The target is the ESX secretion-associated protein EspG from Nocardia.

Target sequence: MSESWALTDLEFKVLCDEYRQGEVPDPFTFTSRTRMADDYAFEVSETRRAMRTRFGGELGGFGGALAKPDIVVTLQAWDDQDFDNPKARTRAYAIRQRARGFVVTQRPGETMDHSGGFDIVGCDPRALADTVLGLVPFARAGRLPDMPIPDPAVVTDRGHGPGLSFISDNDDDYSSAYTATFLNTPATGTGYVQVTQGRSKFGPRGIVEMGLLWRDLPDDGRYVIPLGQPEPSATAMGTKRMIEWVDEQVAVVVARLDRNMETEE

Starting nanobody, numbered sequentially along the chain: EVQLVESGGGLVQPGRSLTLSCAASGFTFVISYLGWYRQAPGKQRELVAAIMMNHKTYADSVKGRFTISRDNAKNSIYLQMNSLRPEDTALYYCARLGFSYSGNEAIYWGQGTQVTVSS

The two are predicted to dock like this:
């Protein structure tokens, strides 16, 4: 039986004060509803006291996991038909630390910058990908072929040669037509998922991060674009393959942590 | 090497129009979250408009008067400013925002282009 906790927005902020030096993690948002700094400091103090009574102080080890994660999986998704509505947006932050897993979701607040609270669920660390991607609608892979996405640093020189370029051959024209259709078609759902190494003995430069942005096209399916790669392509990829992809990235990070002995008590 | 280069600022009379341009390079433009911020003398920098693929967001003070757009072929975003008012006078910045929206999460800024609205 997995444990779960429902926190107010300020209760979660207090955990971040304690375990993350005051920083609420992406993709979450927090905006205080308290105008005066002295009133805010009092509310924080009262909240911290009340949390000790209500939760006993450790939330099943979540605090430690928040402070020193091995692996973080983040997700944000939105309904493209209702882009500015906080209620149509999913925000999740999942943690693996040793044999423990946690998935945090934000409840929507009154604006995109406010939170209505946070739900924390303990889970099997091997089920992070399935759990996180299960928060968004299931989608099948789309039907279009791989579509190169234009890169500004490359495009300026590729436009050389009026009518003499191999860029205008049938394969390039065919790919460009699918790319234009893809980019100009309004999505029904969009989001991203990222896998981030939680810490490294080599400092920030030793941290790896891999991610996918996805778009669901009407009467078609889901396509993904790798984040942080030069000259990416959009490729058809449904929910089941995305779960496998995230699991693969988690395994890469686990292997890096084992090799570098990044695990600690 | 992210570069954001603004142009199109100037002096205009109230009620007139102006179009700002921002040319972007050094990142994958078509999937990036981009926008315009402005800073009037003595004021905090504020979001004016932002665009993520097909989605556009506007500050309440400019809704109905300003339009953000993008041209993927030119790796550029634009701000069409109509019915300009003296309070629109500011230094306007092109910015690249992070994927996680939270209001003030611009991660790269251009140098800015001055817009002055006066008689």
């Amino acid at each position: 039986m997995s444990e779960s906790w429902a926190l107010t927005d300020l209760e979660f902020k207090v955990l971040c004060d304690e375990y993350r030096q005051g920083e609420v993690p992406d993709p979450f948002t927090f905006t205080s509803r308290t105008r005066m700094a002295d009133d805010y400091a009092f509310e924080v103090s009262e909240t911290r006291r009340a949390m000790r009574t209500r939760f006993g102080g450790e939330l099943g080890g979540f605090g430690g996991a928040l402070a020193k994660p091995d692996i973080v999986v983040t997700l944000q998704a939105w309904d493209d038909q209702d882009f500015d509505n906080p209620k149509a947006r999913t925000r999740a932050y999942a943690i693996r630390q040793r044999a423990r897993g946690f998935v945090v979701t934000q409840r929507p607040g009154e604006t995109m910058d406010h939170s209505g609270g946070f739900d924390i669920v303990g889970c099997d660390p091997r089920a992070l990908a399935d759990t996180v991607l299960g928060l968004v609608p299931f989608a099948r892979a789309g039907r279009l072929p791989d579509m190169p996405i234009p890169d500004p640093a490359v495009v300026t020189d590729r436009g050389h040669g009026p009518g003499l370029s191999f860029i205008s051959d049938n394969d390039d024209d065919y790919s460009s037509a699918y790319t234009a259709t893809f980019l100009n078609t309004p999505a029904t759902g969009t989001g991203y998922v990222q896998v981030t190494q939680g810490r490294s003995k080599f400092g920030p430069r030793g941290i790896v991060e891999m991610g996918l942005l996805w778009r669901d096209l009407p009467d078609d399916g889901r396509y993904v674009i790798p984040l942080g790669q030069p000259e990416p392509s959009a490729t058809a990829m449904g929910t089941k393959r995305m779960i496998e992809w995230v699991d693969e990235q988690v395994a890469v990070v686990v292997a890096r942590l084992d090799r570098n002995m990044e695990t600690e008590e | 090497e992210v570069q954001l280069v603004e142009s199109g600022g100037g002096l205009v009379q109230p009620g007139r129009s102006l179009t700002l341009s921002c040319a972007a390079s050094g990142f994958t433009f078509v999937i990036s979250y981009l926008g315009w911020y402005r800073q009037a003398p003595g004021k905090q920098r504020e979001l004016v408009a932002a665009i993520m693929m097909n989605h556009k967001t506007y500050a309440d003070s400019v809704k109905g008067r300003f339009t953000i757009s993008r041209d993927n072929a030119k790796n550029s975003i634009y701000l069409q400013m109509n019915s300009l008012r003296p309070e629109d006078t500011a230094l306007y910045y092109c910015a690249r925002l992070g994927f996680s929206y939270s209001g003030n999460e611009a991660i790269y800024w251009g140098q800015g282009t001055q817009v002055t609205v006066s008689s």

All structures and binding effects described here are computed predictions, and it would take experiments to confirm them.

What do T57S in the binder's CDR2 loop and E105D in its CDR3 do together? The design scores about the same as the parent sequence, the best so far, and neither swap is kept. Serine grazes target D84 just as threonine does, and the shorter aspartate still leaves a negative charge beside target D26. Binder F99 gains a backbone hydrogen bond to target Y192, and binder Y101 settles against target W78 and Y192, with no net benefit.

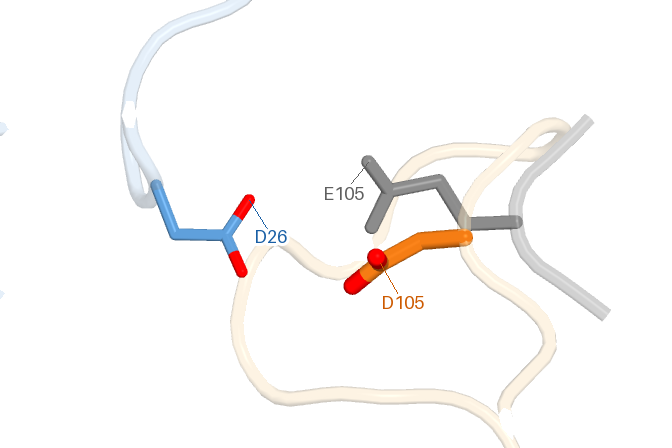
E105D beside target D26, with the old side chain in gray, the new one in orange and the target in blue. In every panel, a dashed line is a polar contact in that particular model; the text counts only contacts that most of the models share.

Does K56T in CDR2 make a difference? Predicted binding is essentially unchanged, so the parent sequence stays. The lysine has no stable partner, and threonine only brushes target D84. Elsewhere, binder V30 loses contact with target I149 at no evident cost.

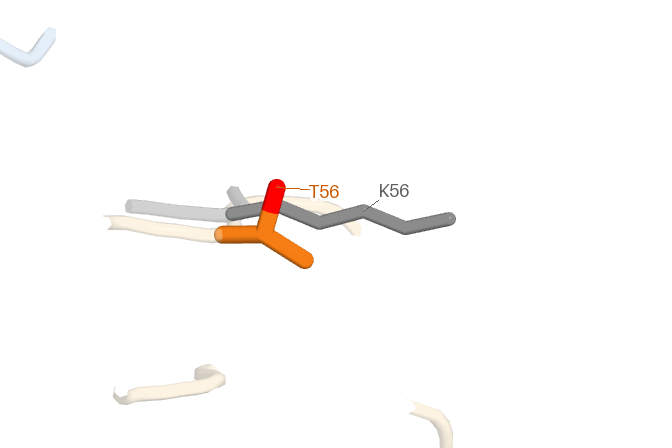
K56T, with no target residue near enough to draw.

How about N54R and H55K in CDR2, with F99L in CDR3? This design is predicted to bind far more weakly and is dropped. In the parent sequence, N54 skims the target around L183 to P186, H55 hydrogen-bonds to target D80 and rests against D80 and F83, and F99 lies on target Y192, L213 and L227. The variant cannot be placed reliably on the target, and any of the three swaps could be responsible.

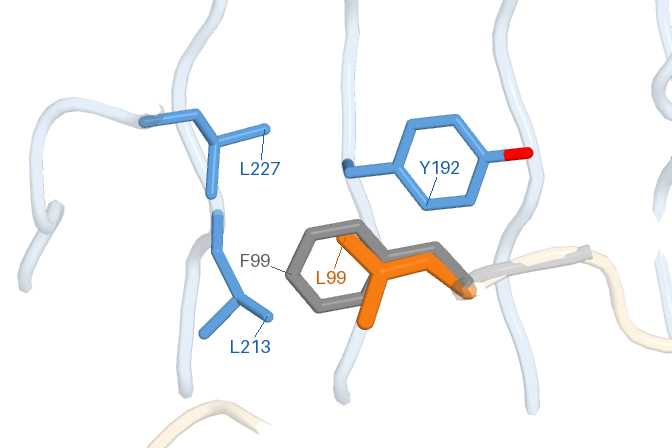
F99L overlaid on the parent's pose, with target Y192, L213 and L227.

What does H55K do alone? It is far inferior by the score, again with no dependable binding arrangement. This swap is therefore enough to cause a loss like the previous one. Lysine might seem a natural partner for the acidic target D80, but its long, flexible chain probably cannot reproduce the way histidine combines a hydrogen bond with a close fit against target F83.

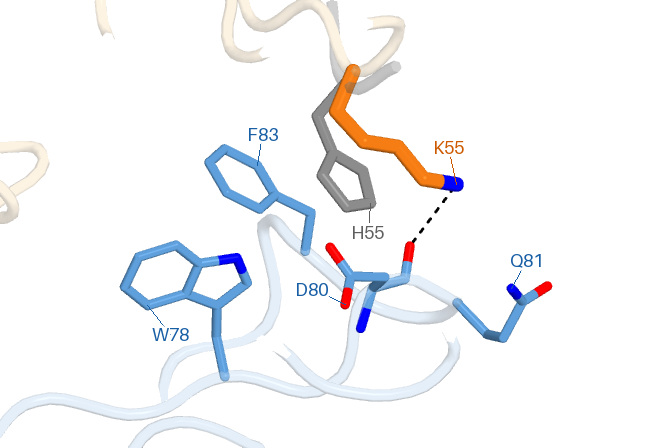
H55K among target W78, D80, Q81 and F83.

What if H55K is paired with F29M in CDR1? The pair is predicted to bind more weakly than the parent sequence and is set aside. Binder F29 has no regular contact with the target, whereas replacing H55 again removes the ring that meets target D80 and F83. The modelled complex is too uncertain to show what methionine contributes.

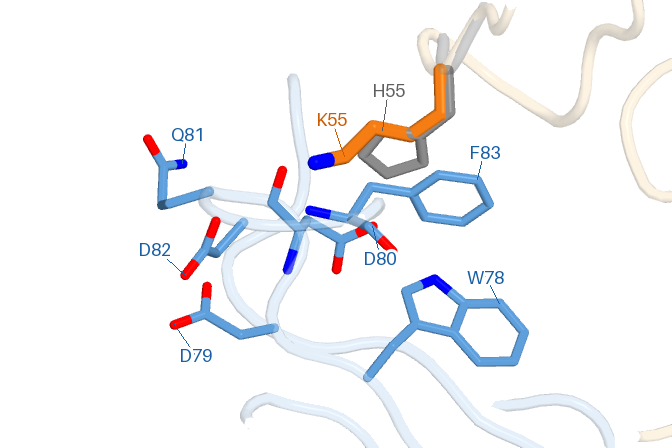
H55K overlaid on the parent's pose, with target residues W78 through F83.

How does the binder respond to V30A and I31L in CDR1, plus S102D in CDR3? Predicted binding is much weaker, and none of the swaps is retained. Binder V30 normally sits against target I149 and L183, I31 against target I225, and S102 just within reach of target T29 and D113. Shrinking one hydrophobic side chain and reshaping its neighbor may loosen the fit, and aspartate may repel D113. Without a trustworthy structure or single swaps, these possibilities cannot be separated.

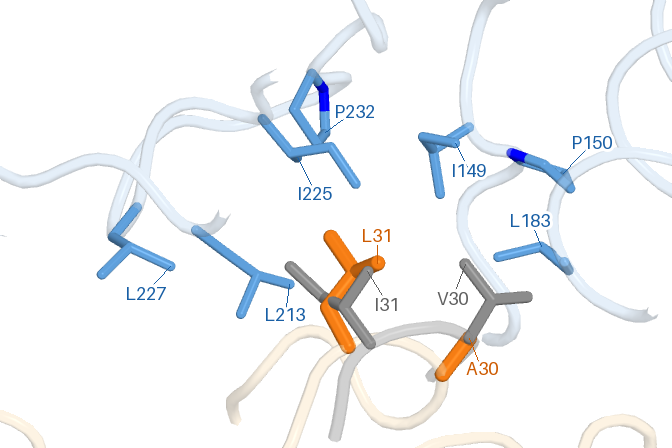
V30A and I31L with nearby target residues, including I149, L183 and I225.

Does K56N shift the prediction? It comes out about level with the parent sequence, which stays in place. Neither lysine nor asparagine holds a contact with the target, which may be why removing the charge matters so little. As with K56T, binder V30 slips away from target I149.

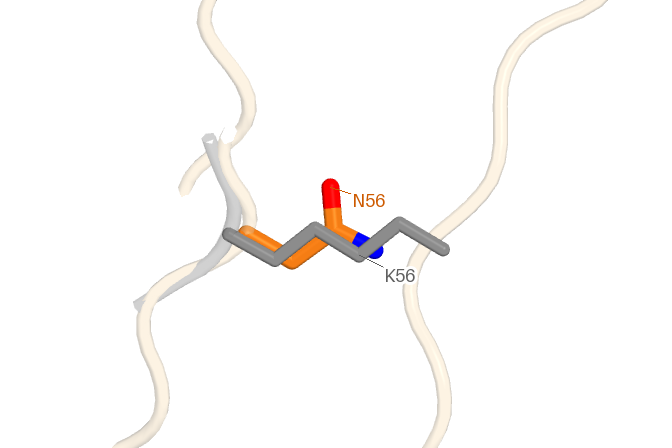
K56N, with no target residue within drawing distance.

And K56R, which preserves the positive charge? The score hardly moves, and lysine is retained. Arginine finds no lasting partner either, although binder S100 gains a hydrogen bond to target D26. Position 56 appears to contribute little to the interface.

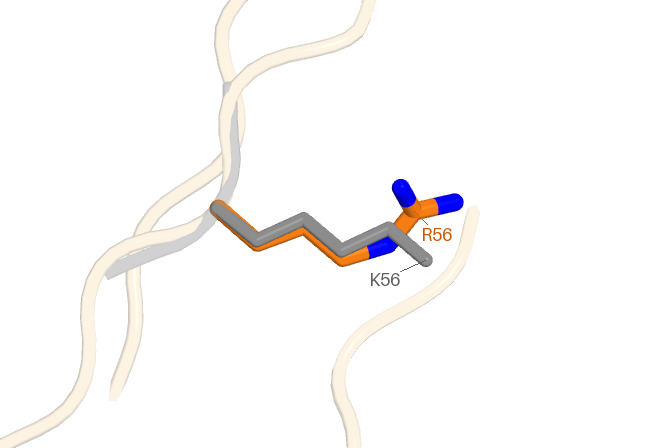
K56R, with no target residue close enough to show.

What comes of combining H55V and T57I in CDR2 with S102Y in CDR3? The design is far inferior by the score and goes no further. Valine cannot supply the side-chain hydrogen bond that H55 makes to target D80. The other swaps add bulk where the parent only grazes the target, at D84 for binder T57 and at T29 and D113 for binder S102. Lost bonding and crowding are both plausible, but no reliable complex emerges to distinguish them.

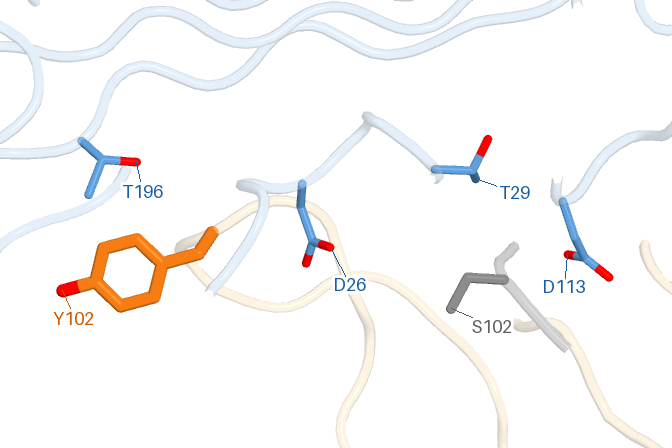
S102Y overlaid on the parent's pose, with target D26, T29, D113 and T196.

What happens with F99V and Y101E in CDR3? The binder is predicted to bind far more weakly, so the parent sequence stands. Two aromatic rings disappear at once: that of F99, which covers target Y192, L213 and L227, and that of Y101, which leans on target M112. Valine may be too short, and glutamate seems ill suited to a spot near target D26 and D113. The variant's placement is uncertain, and neither swap can be singled out.

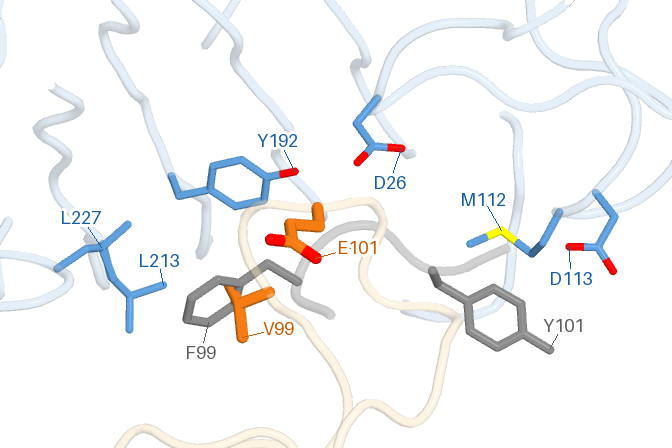
F99V and Y101E with target D26, M112, D113, Y192, L213 and L227.

Where does N54R in CDR2 lead when joined by G98R and F99L in CDR3? This design is predicted to bind more tightly and becomes the parent sequence. Binder R54 rests on target P186, which asparagine only skimmed. R98 forms a salt bridge with target D26, where glycine had no stable contact. L99 still meets target Y192 and makes a backbone hydrogen bond to target Q76, though it lacks phenylalanine's contacts with L213 and L227.

The salt bridge is an appealing explanation, but the gain belongs to the three swaps together. N54R and F99L also appeared in the unsuccessful design with H55K, which supports the view that lysine was the trouble there.

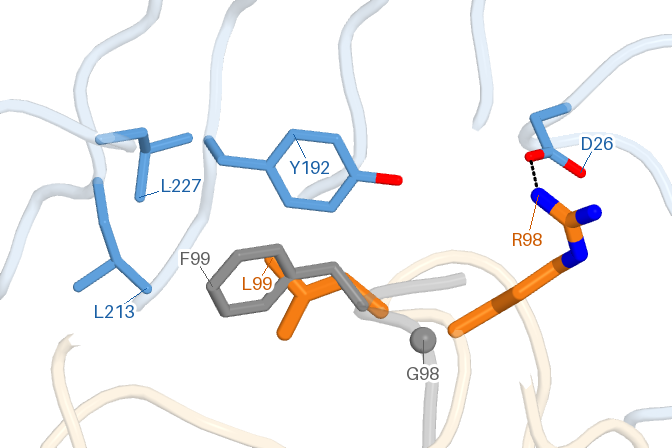
G98R and F99L with target D26, Y192, L213 and L227.

On this new parent, what is the effect of H55F and L99Y? Predicted binding becomes far weaker, and both swaps are discarded. Phenylalanine keeps a ring at position 55 but has no polar atoms to bond with target D80. Tyrosine adds bulk and a hydroxyl where leucine meets target Y192. Because the starting binder accommodates F99, a ring at that position is unlikely to be the whole problem, though the complex is too poorly defined to say more.

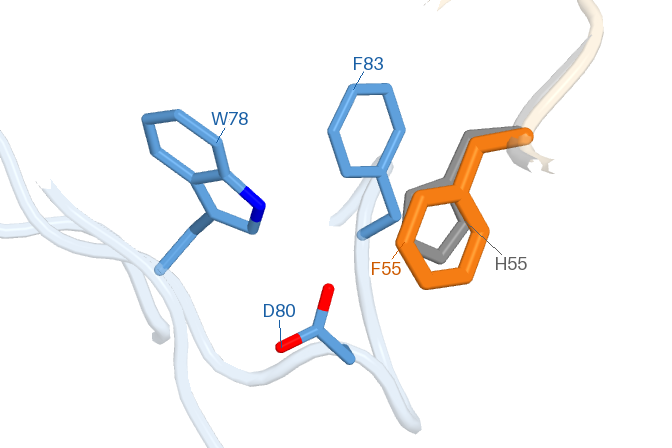
H55F overlaid on the parent's pose, with target W78, D80 and F83.

How does H55N fare? It is superior by the score and is carried forward. Asparagine stays against target F83, although histidine's hydrogen bond and packing with target D80 are absent from this model. Other contacts appear: binder R54 meets target N184, binder T57 hydrogen-bonds to target D84, and binder Y101 lies against target M112.

This swap stands alone, so it earns the credit. A compact polar side chain may let the loop settle more closely, a reading that also fits the poor showing of designs with lysine, valine or phenylalanine here.

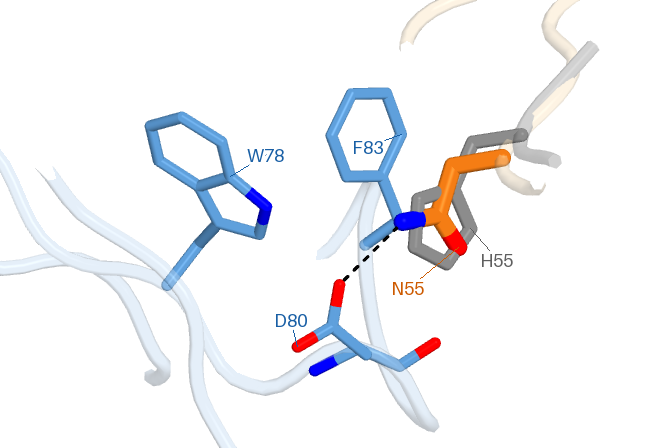
H55N beside target W78, D80 and F83.

What about M52I in CDR2 together with G103R in CDR3? The pair is predicted to bind more tightly, and both swaps join the parent sequence. Isoleucine occupies methionine's place against target W78 and F83. Arginine reaches target D113, lying against it and forming a salt bridge where glycine had no steady partner.

Binder N55 also gains a hydrogen bond to target W78, while binder T57 and S100 close up against target F83 and D26, respectively. The new charge pair may help, as may the stiffer, branched isoleucine, but their shares are unknown.

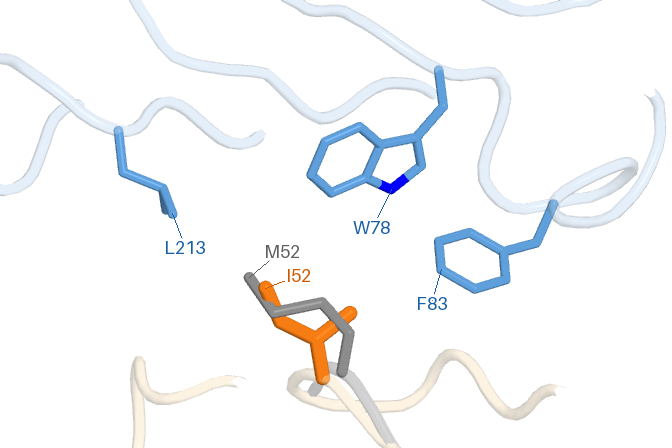
M52I with target W78, F83 and L213.

Does removing a hydroxyl with Y33F in CDR1 matter? The design roughly ties with the parent sequence, which keeps its tyrosine. Y33 makes only glancing contact with target F83, and phenylalanine has no persistent contact at all, so the hydroxyl seems to add little at the interface.

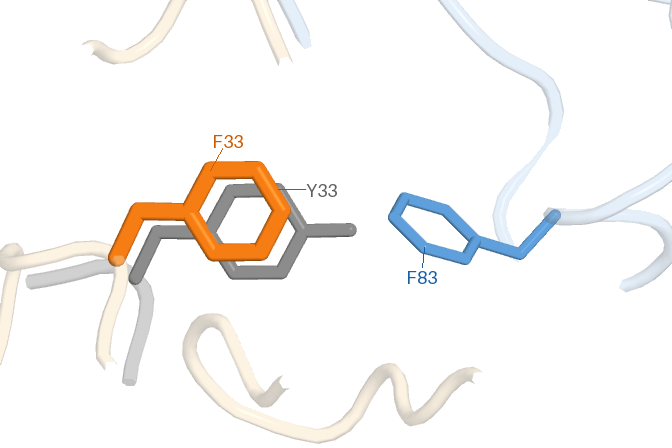
Y33F near target F83.

What follows from M53L in CDR2? Predicted binding is much the same, and methionine stays. Either side chain can lie against target R215. Binder I31 picks up a contact with target L213, but binder N55 loses the packing against target D80 that it has in the current parent, and binder R54 comes near the similarly charged R215. These small changes may cancel out.

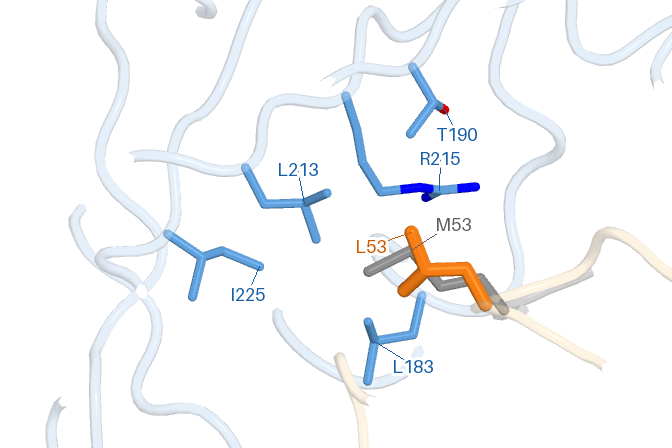
M53L among target L183, T190, L213, R215 and I225.

How does K56T behave now that its neighbors have changed? It leaves the score about where it was and is not adopted. Lysine and threonine both merely brush target F83 and D84, consistent with a position at the edge of the interface.

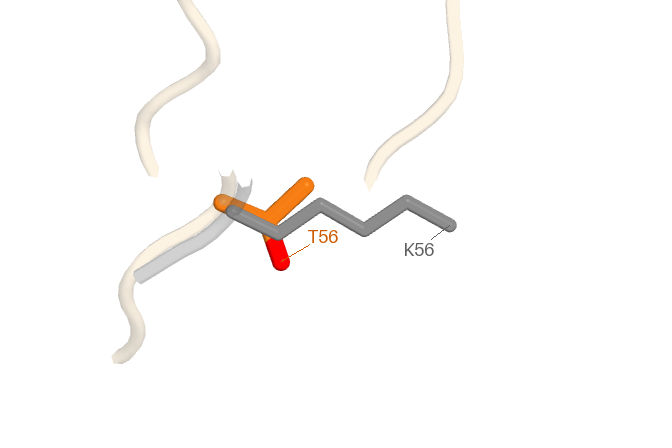
K56T, with no target residue near enough to appear.

The best design overall carries M52I, N54R, H55N, G98R, F99L and G103R. It is predicted to bind far more tightly than the starting nanobody, with moderate confidence in the modelled interface.

Its sequence is: EVQLVESGGGLVQPGRSLTLSCAASGFTFVISYLGWYRQAPGKQRELVAAIIMRNKTYADSVKGRFTISRDNAKNSIYLQMNSLRPEDTALYYCARLRLSYSRNEAIYWGQGTQVTVSS

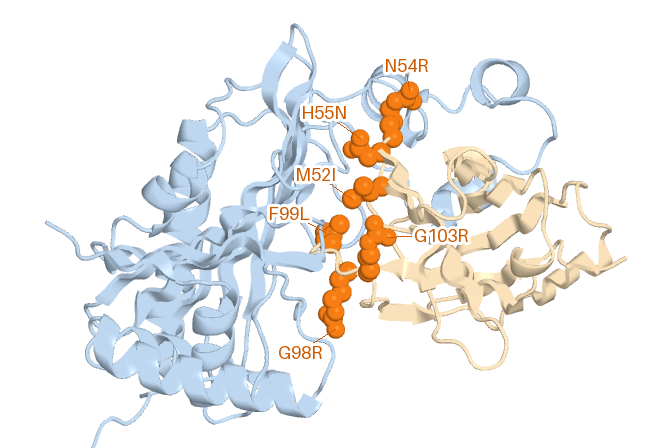
The whole final complex, with the target in pale blue, the binder in pale orange and the side chains that differ from the start as orange spheres.

For this target, the predictions favor a CDR2 that fits closely around target W78, D80 and F83. Binder position 52 suits a hydrophobic side chain, and position 55 a compact polar one. Asparagine does best of those tried, hydrogen-bonding to W78 and the backbone of D80 in the final model. Alongside them, binder M53 lies on target R215, R54 rests on target P186 and bonds to the backbone of N184, and T57 bonds to target D84.

In CDR3, the favored designs place arginines toward the target's acidic residues. Binder R103 pairs with target D113, while R98 pairs with target D26 when introduced, although that bridge is not seen in the final model. Binder S100 hydrogen-bonds to D26, and the backbones of L99 and S100 bond to target Q76. Hydrophobic contacts complete the interface: binder L99 on target Y192 and L227, Y101 on target M112, and, in CDR1, V30 and I31 on target I149, L183 and I225.

The clearest thing to avoid is lysine at binder position 55. On the less direct evidence of combined swaps, the predictions also disfavor nonpolar residues at 55, trimming the hydrophobic contacts down to A30 or V99, and adding acidic side chains at 101 or 102, near target D26 and D113.